Client: The target is an HTH luxR-type domain-containing protein from Cytophagales, possibly just one domain. Its site consists of helices and a short loop.

Target sequence: MHTLNNLSPQEKKILQLISLGFKSKQIAEKLFISTHTVKNHKSNICIKLNFKTTAELNFYAFSNAALLQDLGGADTYLSG

Starting minibinder, 68 residues: DDDDEDVDRFFEATGKEVAILEQELENMEKQLKIAKASGNPEIARNFARVYRKFRRAFRRYLRRLASS

Modelled complex:
Amino acid sequence: MHTLNNLSPQEKKILQLISLGFKSKQIAEKLFISTHTVKNHKSNICIKLNFKTTAELNFYAFSNAALLQDLGGADTYLSG
Amino acid sequence: DDDDEDVDRFFEATGKEVAILEQELENMEKQLKIAKASGNPEIARNFARVYRKFRRAFRRYLRRLASS
């Protein structure tokens, strides 16, 4: 499965934050962007990963949280 | 939007076998324990909230299957 390689760097950061349980408003605050922009990124992530709903995205992100924490290498949110 | 997500619809539409869903929820529970041990209470709270939402919806889904 090569779908994660299609994500932009910002989309990867958002997916990592989703995997940690952050809501759109919290993600917007952490990345210094609007909540509307976060929701648009979530929609694009769903399209790229072939999910129809944010519930599918969230379930995927939560069940794969360990993998997604390694997505950016040493730049993971938890390593801060 | 992520406050309005329909997790019950996810389980009804997923197509995954119950055993696979159980394994995925066990993976989430394992990650919750790791998050609690990490010492970041915001992450632990957020992850616990989402895990409980999916776990409760999964238990509702199982009850519907048993009553069908």
């Amino acid at each position: 499965m090569h779908t994660l390689n299609n994500l932009s760097p910002q989309e990867k950061k958002i997916l990592q934050l989703i995997s940690l349980g952050f809501k759109s408003k919290q993600i917007a605050e952490k990345l210094f962007i609007s909540t509307h922009t976060v929701k648009n990124h979530k929609s694009n992530i769903c399209i790229k990963l072939n999910f129809k709903t944010t519930a599918e995205l969230n379930f995927y992100a939560f069940s794969n949280a360990a993998l997604l924490q390694d997505l950016g290498g040493a730049d993971t949110y938890l390593s801060g | 939007d992520d406050d309005d997500e329909d997790v019950d619809r996810f389980f009804e539409a997923t197509g995954k076998e119950v055993a696979i869903l159980e394994q995925e929820l066990e993976n989430m529970e394992k990650q919750l324990k790791i998050a609690k041990a990490s010492g970041n209470p915001e992450i632990a709270r957020n992850f616990a909230r989402v895990y409980r939402k999916f776990r409760r919806a999964f238990r509702r889904y199982l009850r519907r299957l048993a009553s069908s």

Consultant: Every structure and effect here is predicted, with no binding measurements involved. Each mutant carries binder substitutions made on the running best, and they are kept only if it improves on that design.

Client: Binder Leu21 and Glu24, in helix 2, touch target Phe59, and Glu24 also meets target Ser63. Would Leu21Ile with Glu24Arg leave binding unaffected?

Consultant: No, predicted binding drops sharply. Ile21 only grazes Phe59, while Arg24 keeps Phe59 but loses Ser63. The helix may sit less snugly, though neither substitution can be blamed alone.

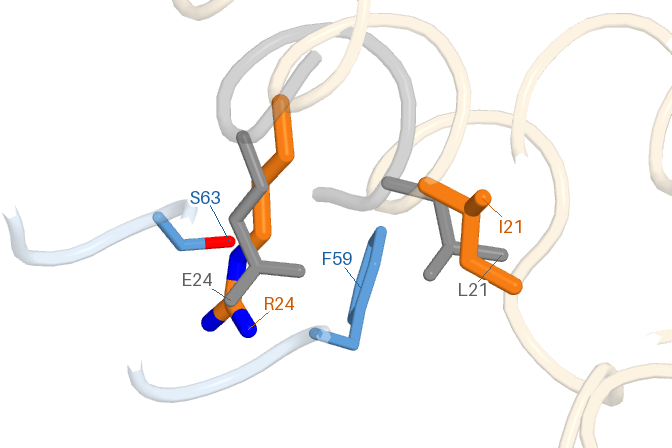
Leu21Ile and Glu24Arg beside target Phe59 and Ser63, with old side chains gray, new ones orange and target residues blue. Throughout, dashed lines are the polar contacts of just the one model drawn; only those that persist from model to model count as bonds in the text.

Client: Binder Ile43, in helix 3, contacts target Leu20, Phe22, Tyr77 and Leu78. What happens with Ile43Val?

Consultant: Predicted binding stays put. The shorter valine keeps only Leu20 and Phe22, suggesting the other contacts are dispensable.

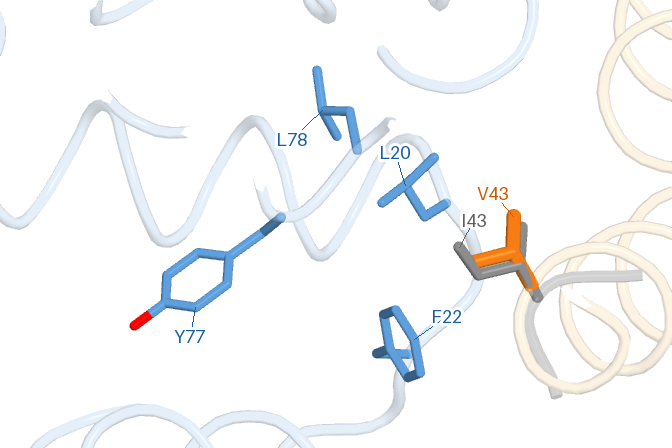
Ile43Val with target Leu20, Phe22, Tyr77 and Leu78.

Client: Binder Phe10, in helix 1, lies against target Ala55, Glu56 and Phe59. Does Phe10Leu, together with Ile43Thr, hold the target more firmly?

Consultant: No, about as firmly in the model. Leu10 keeps those contacts, while Thr43 just brushes target Leu20 and Phe22. Close packing at position 43 seems optional.

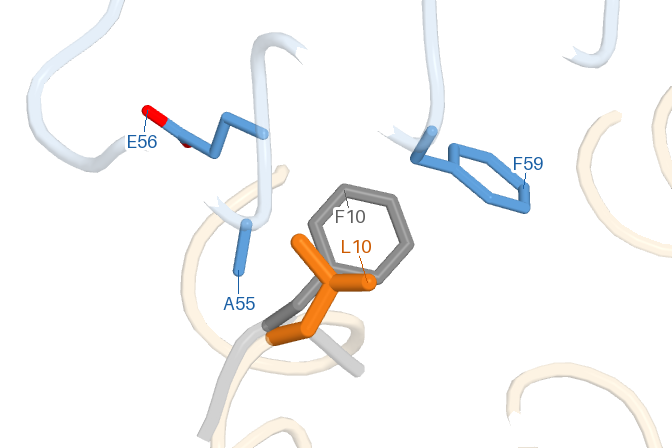
Phe10Leu with target Ala55, Glu56 and Phe59.

Client: What's the verdict on Glu24Val, replacing the glutamate against target Phe59 and Ser63?

Consultant: Unfavourable, with much weaker predicted binding. Val24 keeps only Phe59, and binder Leu25, Met28 and Gln31 lose contacts too. Valine branches close to the backbone, which may unsettle helix 2.

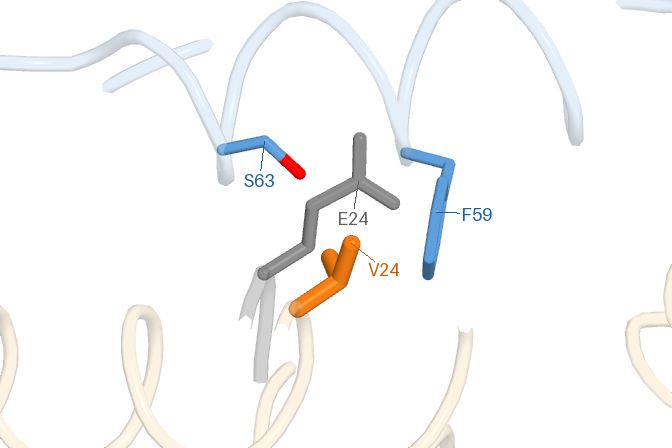
Glu24Val with target Phe59 and Ser63.

Client: Binder Val50, in helix 3, rests on target Phe62. Is it true that Val50Asp leaves binding unaffected?

Consultant: No, binding is expected to drop. Asp50 still touches Phe62 and forms a salt bridge with target Lys23, but binder Glu42 loses its bridge to target Lys30. Placing a charge against an aromatic ring probably costs more than the new pairing returns.

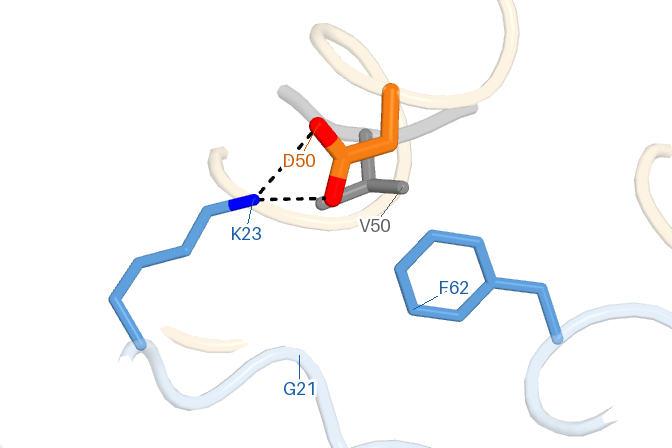
Val50Asp with target Gly21, Lys23 and Phe62.

Client: Binder Asp1, in the opening loop, skims target Ser24 and Lys39. What does Asp1Phe do?

Consultant: Computed binding decreases. Phe1 instead meets target Asn58 and Phe62 and makes a backbone hydrogen bond with target Phe22. These gains don't explain the decline.

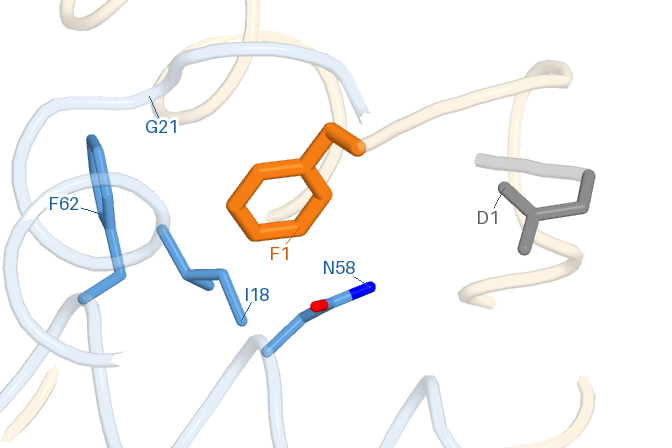
Asp1Phe near target Asn58 and Phe62, with the old binder laid onto the new pose.

Client: In helix 3, binder Glu42 touches target Phe22 and pairs with Lys30, while binder Tyr51 grazes target Phe62. Does Glu42His with Tyr51Arg bind more firmly?

Consultant: No, less firmly, by prediction. His42 keeps Phe22 without the salt bridge, and Arg51 finds no lasting partner. Binder Phe11 and Leu21 also leave target Phe59. Any of these losses could contribute.

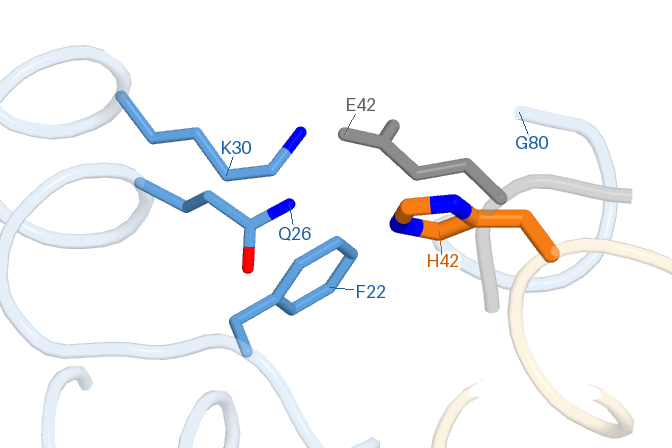
Glu42His with target Phe22, Gln26 and Lys30.

Client: Binder Phe47, in helix 3, contacts target Ser19, Leu20, Phe62 and Ala65. What's the verdict on Phe47Arg?

Consultant: Neutral, with predicted binding about unchanged. Arg47 retains Leu20 and Phe62, so its long hydrocarbon stem may partly replace the ring.

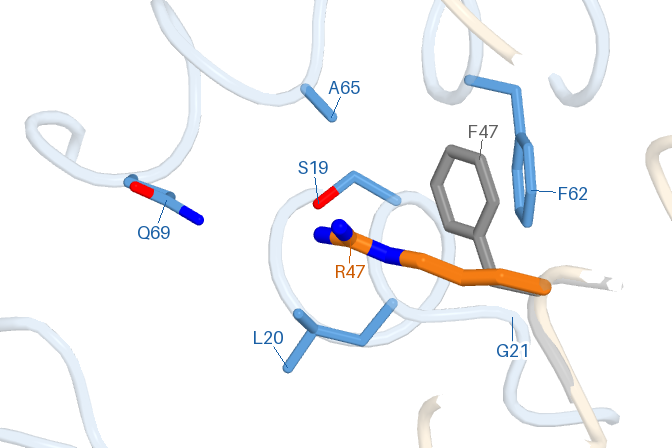
Phe47Arg with target Ser19, Leu20, Phe62 and Ala65.

Client: Binder Asp3 touches target Lys23, and binder Phe10 covers target Ala55, Glu56 and Phe59. Would Asp3Glu with Phe10Trp leave binding as it is?

Consultant: No, modelled binding falls. Glu3 hydrogen-bonds to target Ser24 and pairs with target Lys42, while Trp10 keeps the old ring's partners. Binder Phe11 and Glu24 lose contacts, perhaps through crowding, but the cause isn't isolated.

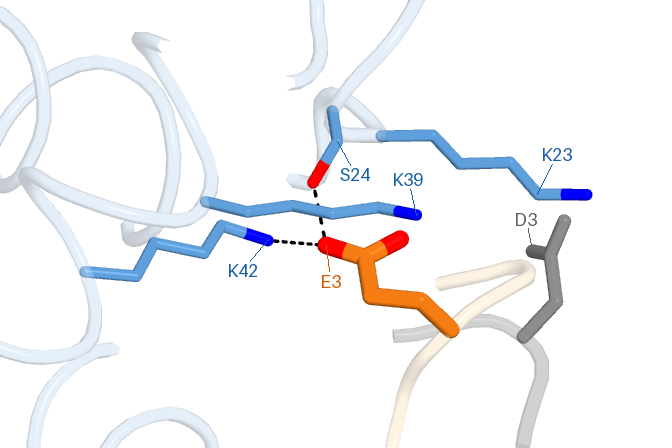
Asp3Glu with target Lys23, Ser24 and Lys42.

Client: Binder Asp2 touches target Lys23 and pairs with Lys42, whereas binder Arg9, in helix 1, has no stable target contact. What happens with Asp2Tyr plus Arg9Phe?

Consultant: Predicted binding holds level. Tyr2 moves to target Ala55 and Asn58, and Phe9 stays unengaged. New packing may offset the lost salt bridge.

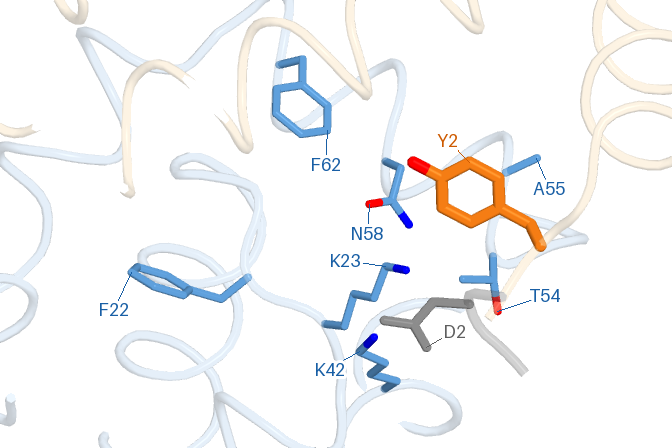
Asp2Tyr with target Lys23, Lys42, Ala55 and Asn58.

Client: Binder Asn46, in helix 3, sits against target Gly21. I'm curious whether Asn46Tyr tightens the hold.

Consultant: No, the predicted hold is weaker. Tyr46 adds target Lys23 and Phe62, but binder Glu42 loses target Phe22 and Lys30. The large ring may shift helix 3 along the target's loop.

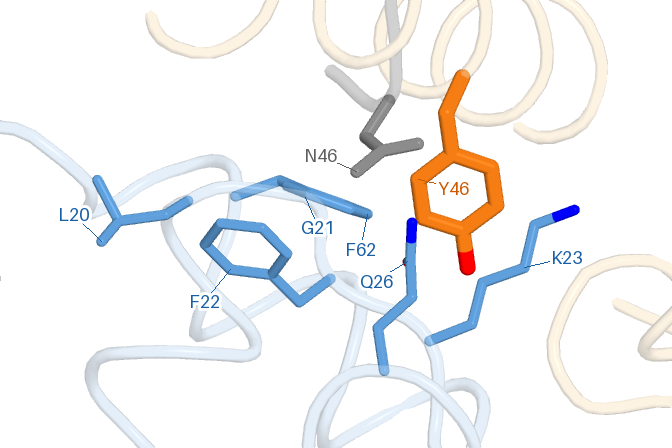
Asn46Tyr with target Gly21, Lys23 and Phe62.

Client: Binder Glu24 still meets target Phe59 and Ser63, and binder Phe47 the patch around target Leu20. What's the verdict on Glu24Gly with Phe47Arg?

Consultant: Favourable: predicted binding improves, and this becomes the running best. Gly24 hardly touches the target, binder Asn27 gains a hydrogen bond to Ser63's backbone, and Arg47 bonds to target Ser19's backbone while touching Leu20. Phe47Arg alone is neutral, which points to glycine, alone or with arginine. Removing the side chain may let helix 2 settle closer.

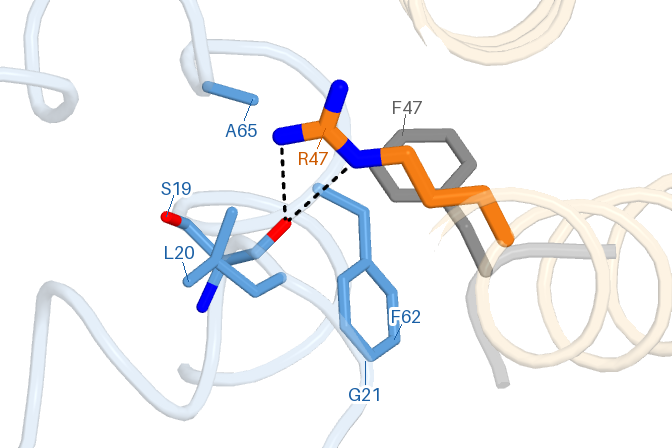
Phe47Arg with target Ser19, Leu20 and Gly21.

Client: On that design, binder Asn46 touches target Gly21, and binder Val50 target Phe62. Is binding unaffected by Asn46Asp with Val50Ile?

Consultant: No, computed binding drops steeply. Both keep their partners, with Asp46 adding a hydrogen bond to target Gln26 and Ile50 reaching Gly21. However, binder Arg49 loses its bond to Gly21's backbone, and binder Phe54 leaves Phe62. Added charge, bulk or both may spoil the fit.

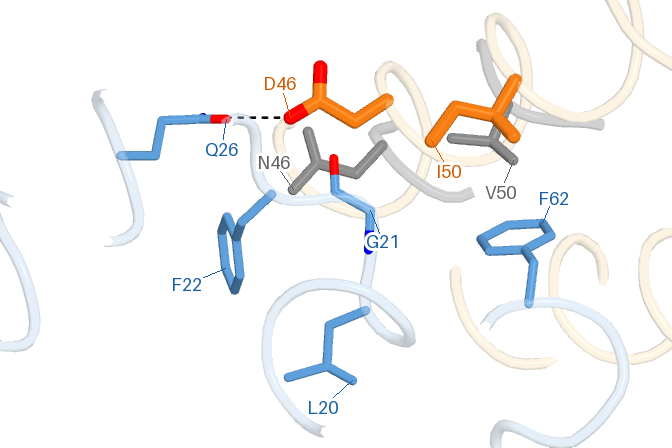
Asn46Asp and Val50Ile with target Gly21, Gln26 and Phe62.

Client: Binder Gly24 skims target Phe59 and Ser63, and binder Phe10 has its original partners. What happens with Phe10Leu plus Gly24Thr?

Consultant: Predicted binding decreases greatly. Leu10 preserves the contacts, while Thr24 presses on Phe59 and Ser63, and binder Asn27 loses its packing against Ser63. Since Leu10 appears in an earlier neutral mutant, suspicion falls on threonine, which branches like valine.

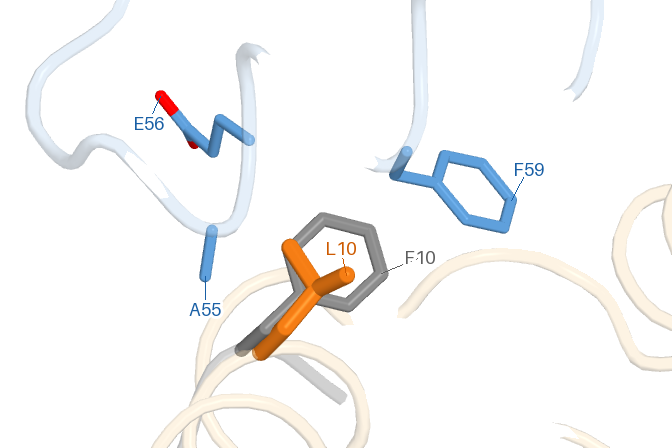
Phe10Leu beside target Ala55, Glu56 and Phe59.

Client: Binder Ile43 now rests on target Leu78. Does Ile43Val bind more firmly than this running best?

Consultant: No, about as firmly in the prediction. Val43 meets target Leu20, Phe22 and Tyr77, again suggesting an accommodating position.

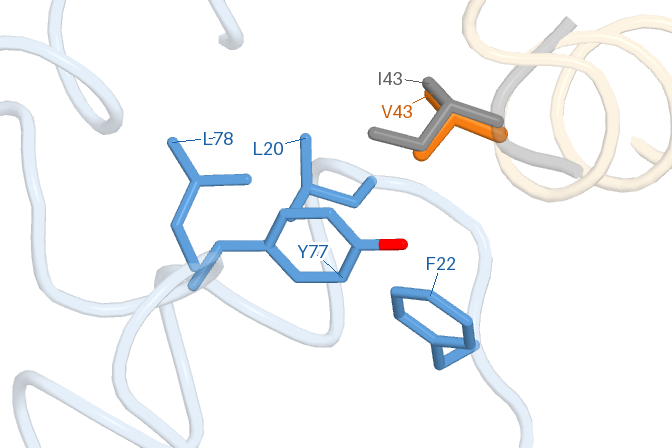
Ile43Val beside target Leu20, Phe22, Tyr77 and Leu78.

Client: Binder Phe54, in helix 3, contacts target Asn58, Phe59 and Phe62. What's the verdict on Phe54Trp?

Consultant: Favourable: modelled binding improves, so it joins the running best. Trp54 spans target Ala55, Phe59 and Phe62, and its broader ring probably covers this hydrophobic patch better. Binder Glu42 also regains target Lys30, and binder Asn46 hydrogen-bonds to target Leu20's backbone, although binder Phe11 and Arg47 lose some packing.

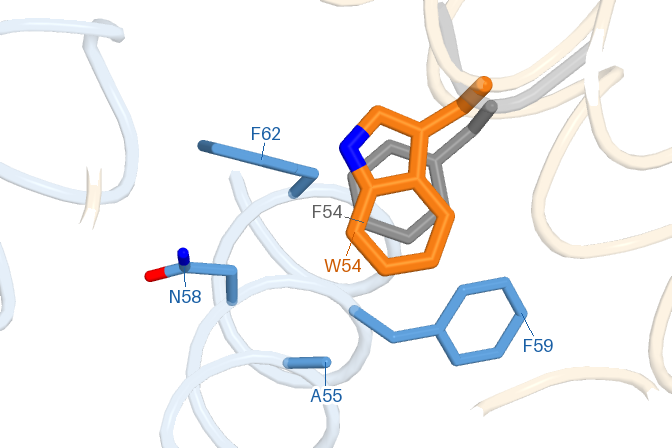
Phe54Trp with target Ala55, Asn58, Phe59 and Phe62.

Client: Binder Asp2 now hydrogen-bonds to target Ser24 and pairs with target Lys42. Would Asp2Val leave binding unaffected?

Consultant: Yes, essentially unaffected in the model. Val2 turns to target Thr54 and Ala55, while binder Asp1 takes over Ser24 and Lys42, apparently compensating.

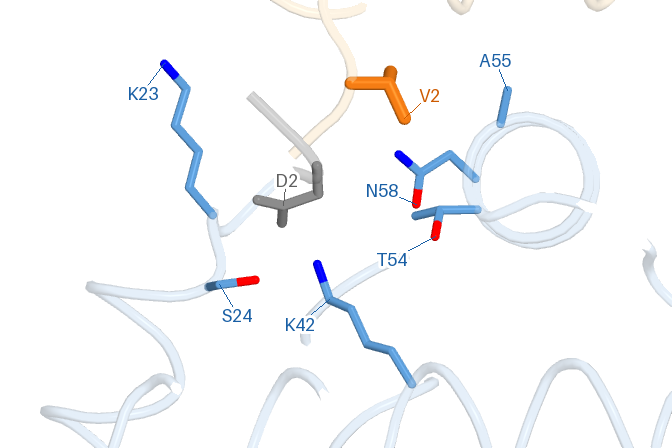
Asp2Val with target Ser24, Lys42, Thr54 and Ala55.

Client: Binder Gln31, in helix 2, touches target Ala65. What happens with Gln31Arg?

Consultant: Predicted binding stays put. Arg31 keeps Ala65, adds target Ala66, and hydrogen-bonds to target Gln69 and the backbone of target Gly80. Such bonds may do little more than replace those with water.

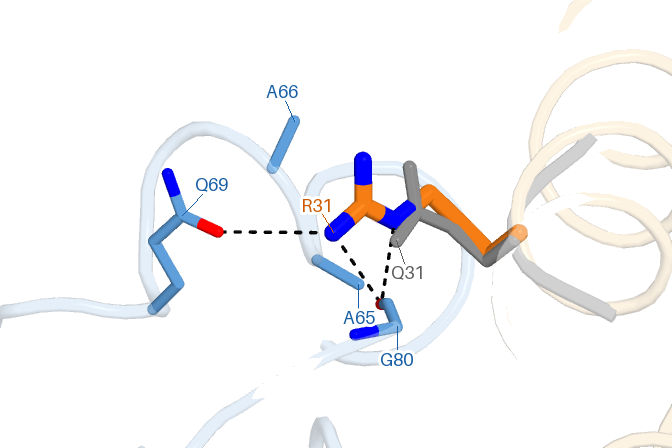
Gln31Arg with target Ala65, Ala66, Gln69 and Gly80.

Client: Which design is best overall?

Consultant: The one carrying Glu24Gly, Phe47Arg and Phe54Trp. It is predicted to bind far better than the start, with a confidently modelled interface.

Its sequence: DDDDEDVDRFFEATGKEVAILEQGLENMEKQLKIAKASGNPEIARNRARVYRKWRRAFRRYLRRLASS

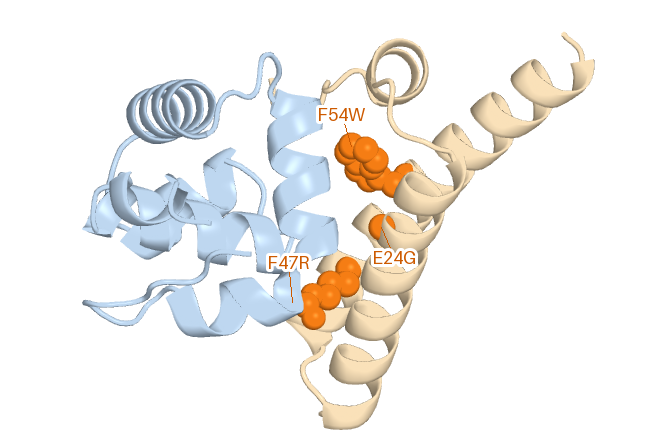
The whole final complex, target pale blue and binder pale orange, with Glu24Gly, Phe47Arg and Phe54Trp as orange spheres.

Client: What does this target want from a binder?

Consultant: The predictions favour hydrophobic cover over target Ala55, Phe59 and Phe62, supplied by binder Phe10, Leu21, Met28, Val50 and a broad tryptophan at 54. They favour glycine at binder position 24, with nearby Asn27 bonding to target Ser63. Around the target's loop, polar side chains fit: binder Asn46 and Arg49 bond to the backbone, and binder Glu42 pairs with target Lys30.

Binder positions 2, 31, 43 and 47 tolerate the alternatives tried. The predictions argue against valine and probably threonine or arginine at 24, aspartate at 50, tyrosine at 46 and phenylalanine at 1, as well as Asp46 combined with Ile50. Extra contacts alone are no assurance of stronger predicted binding.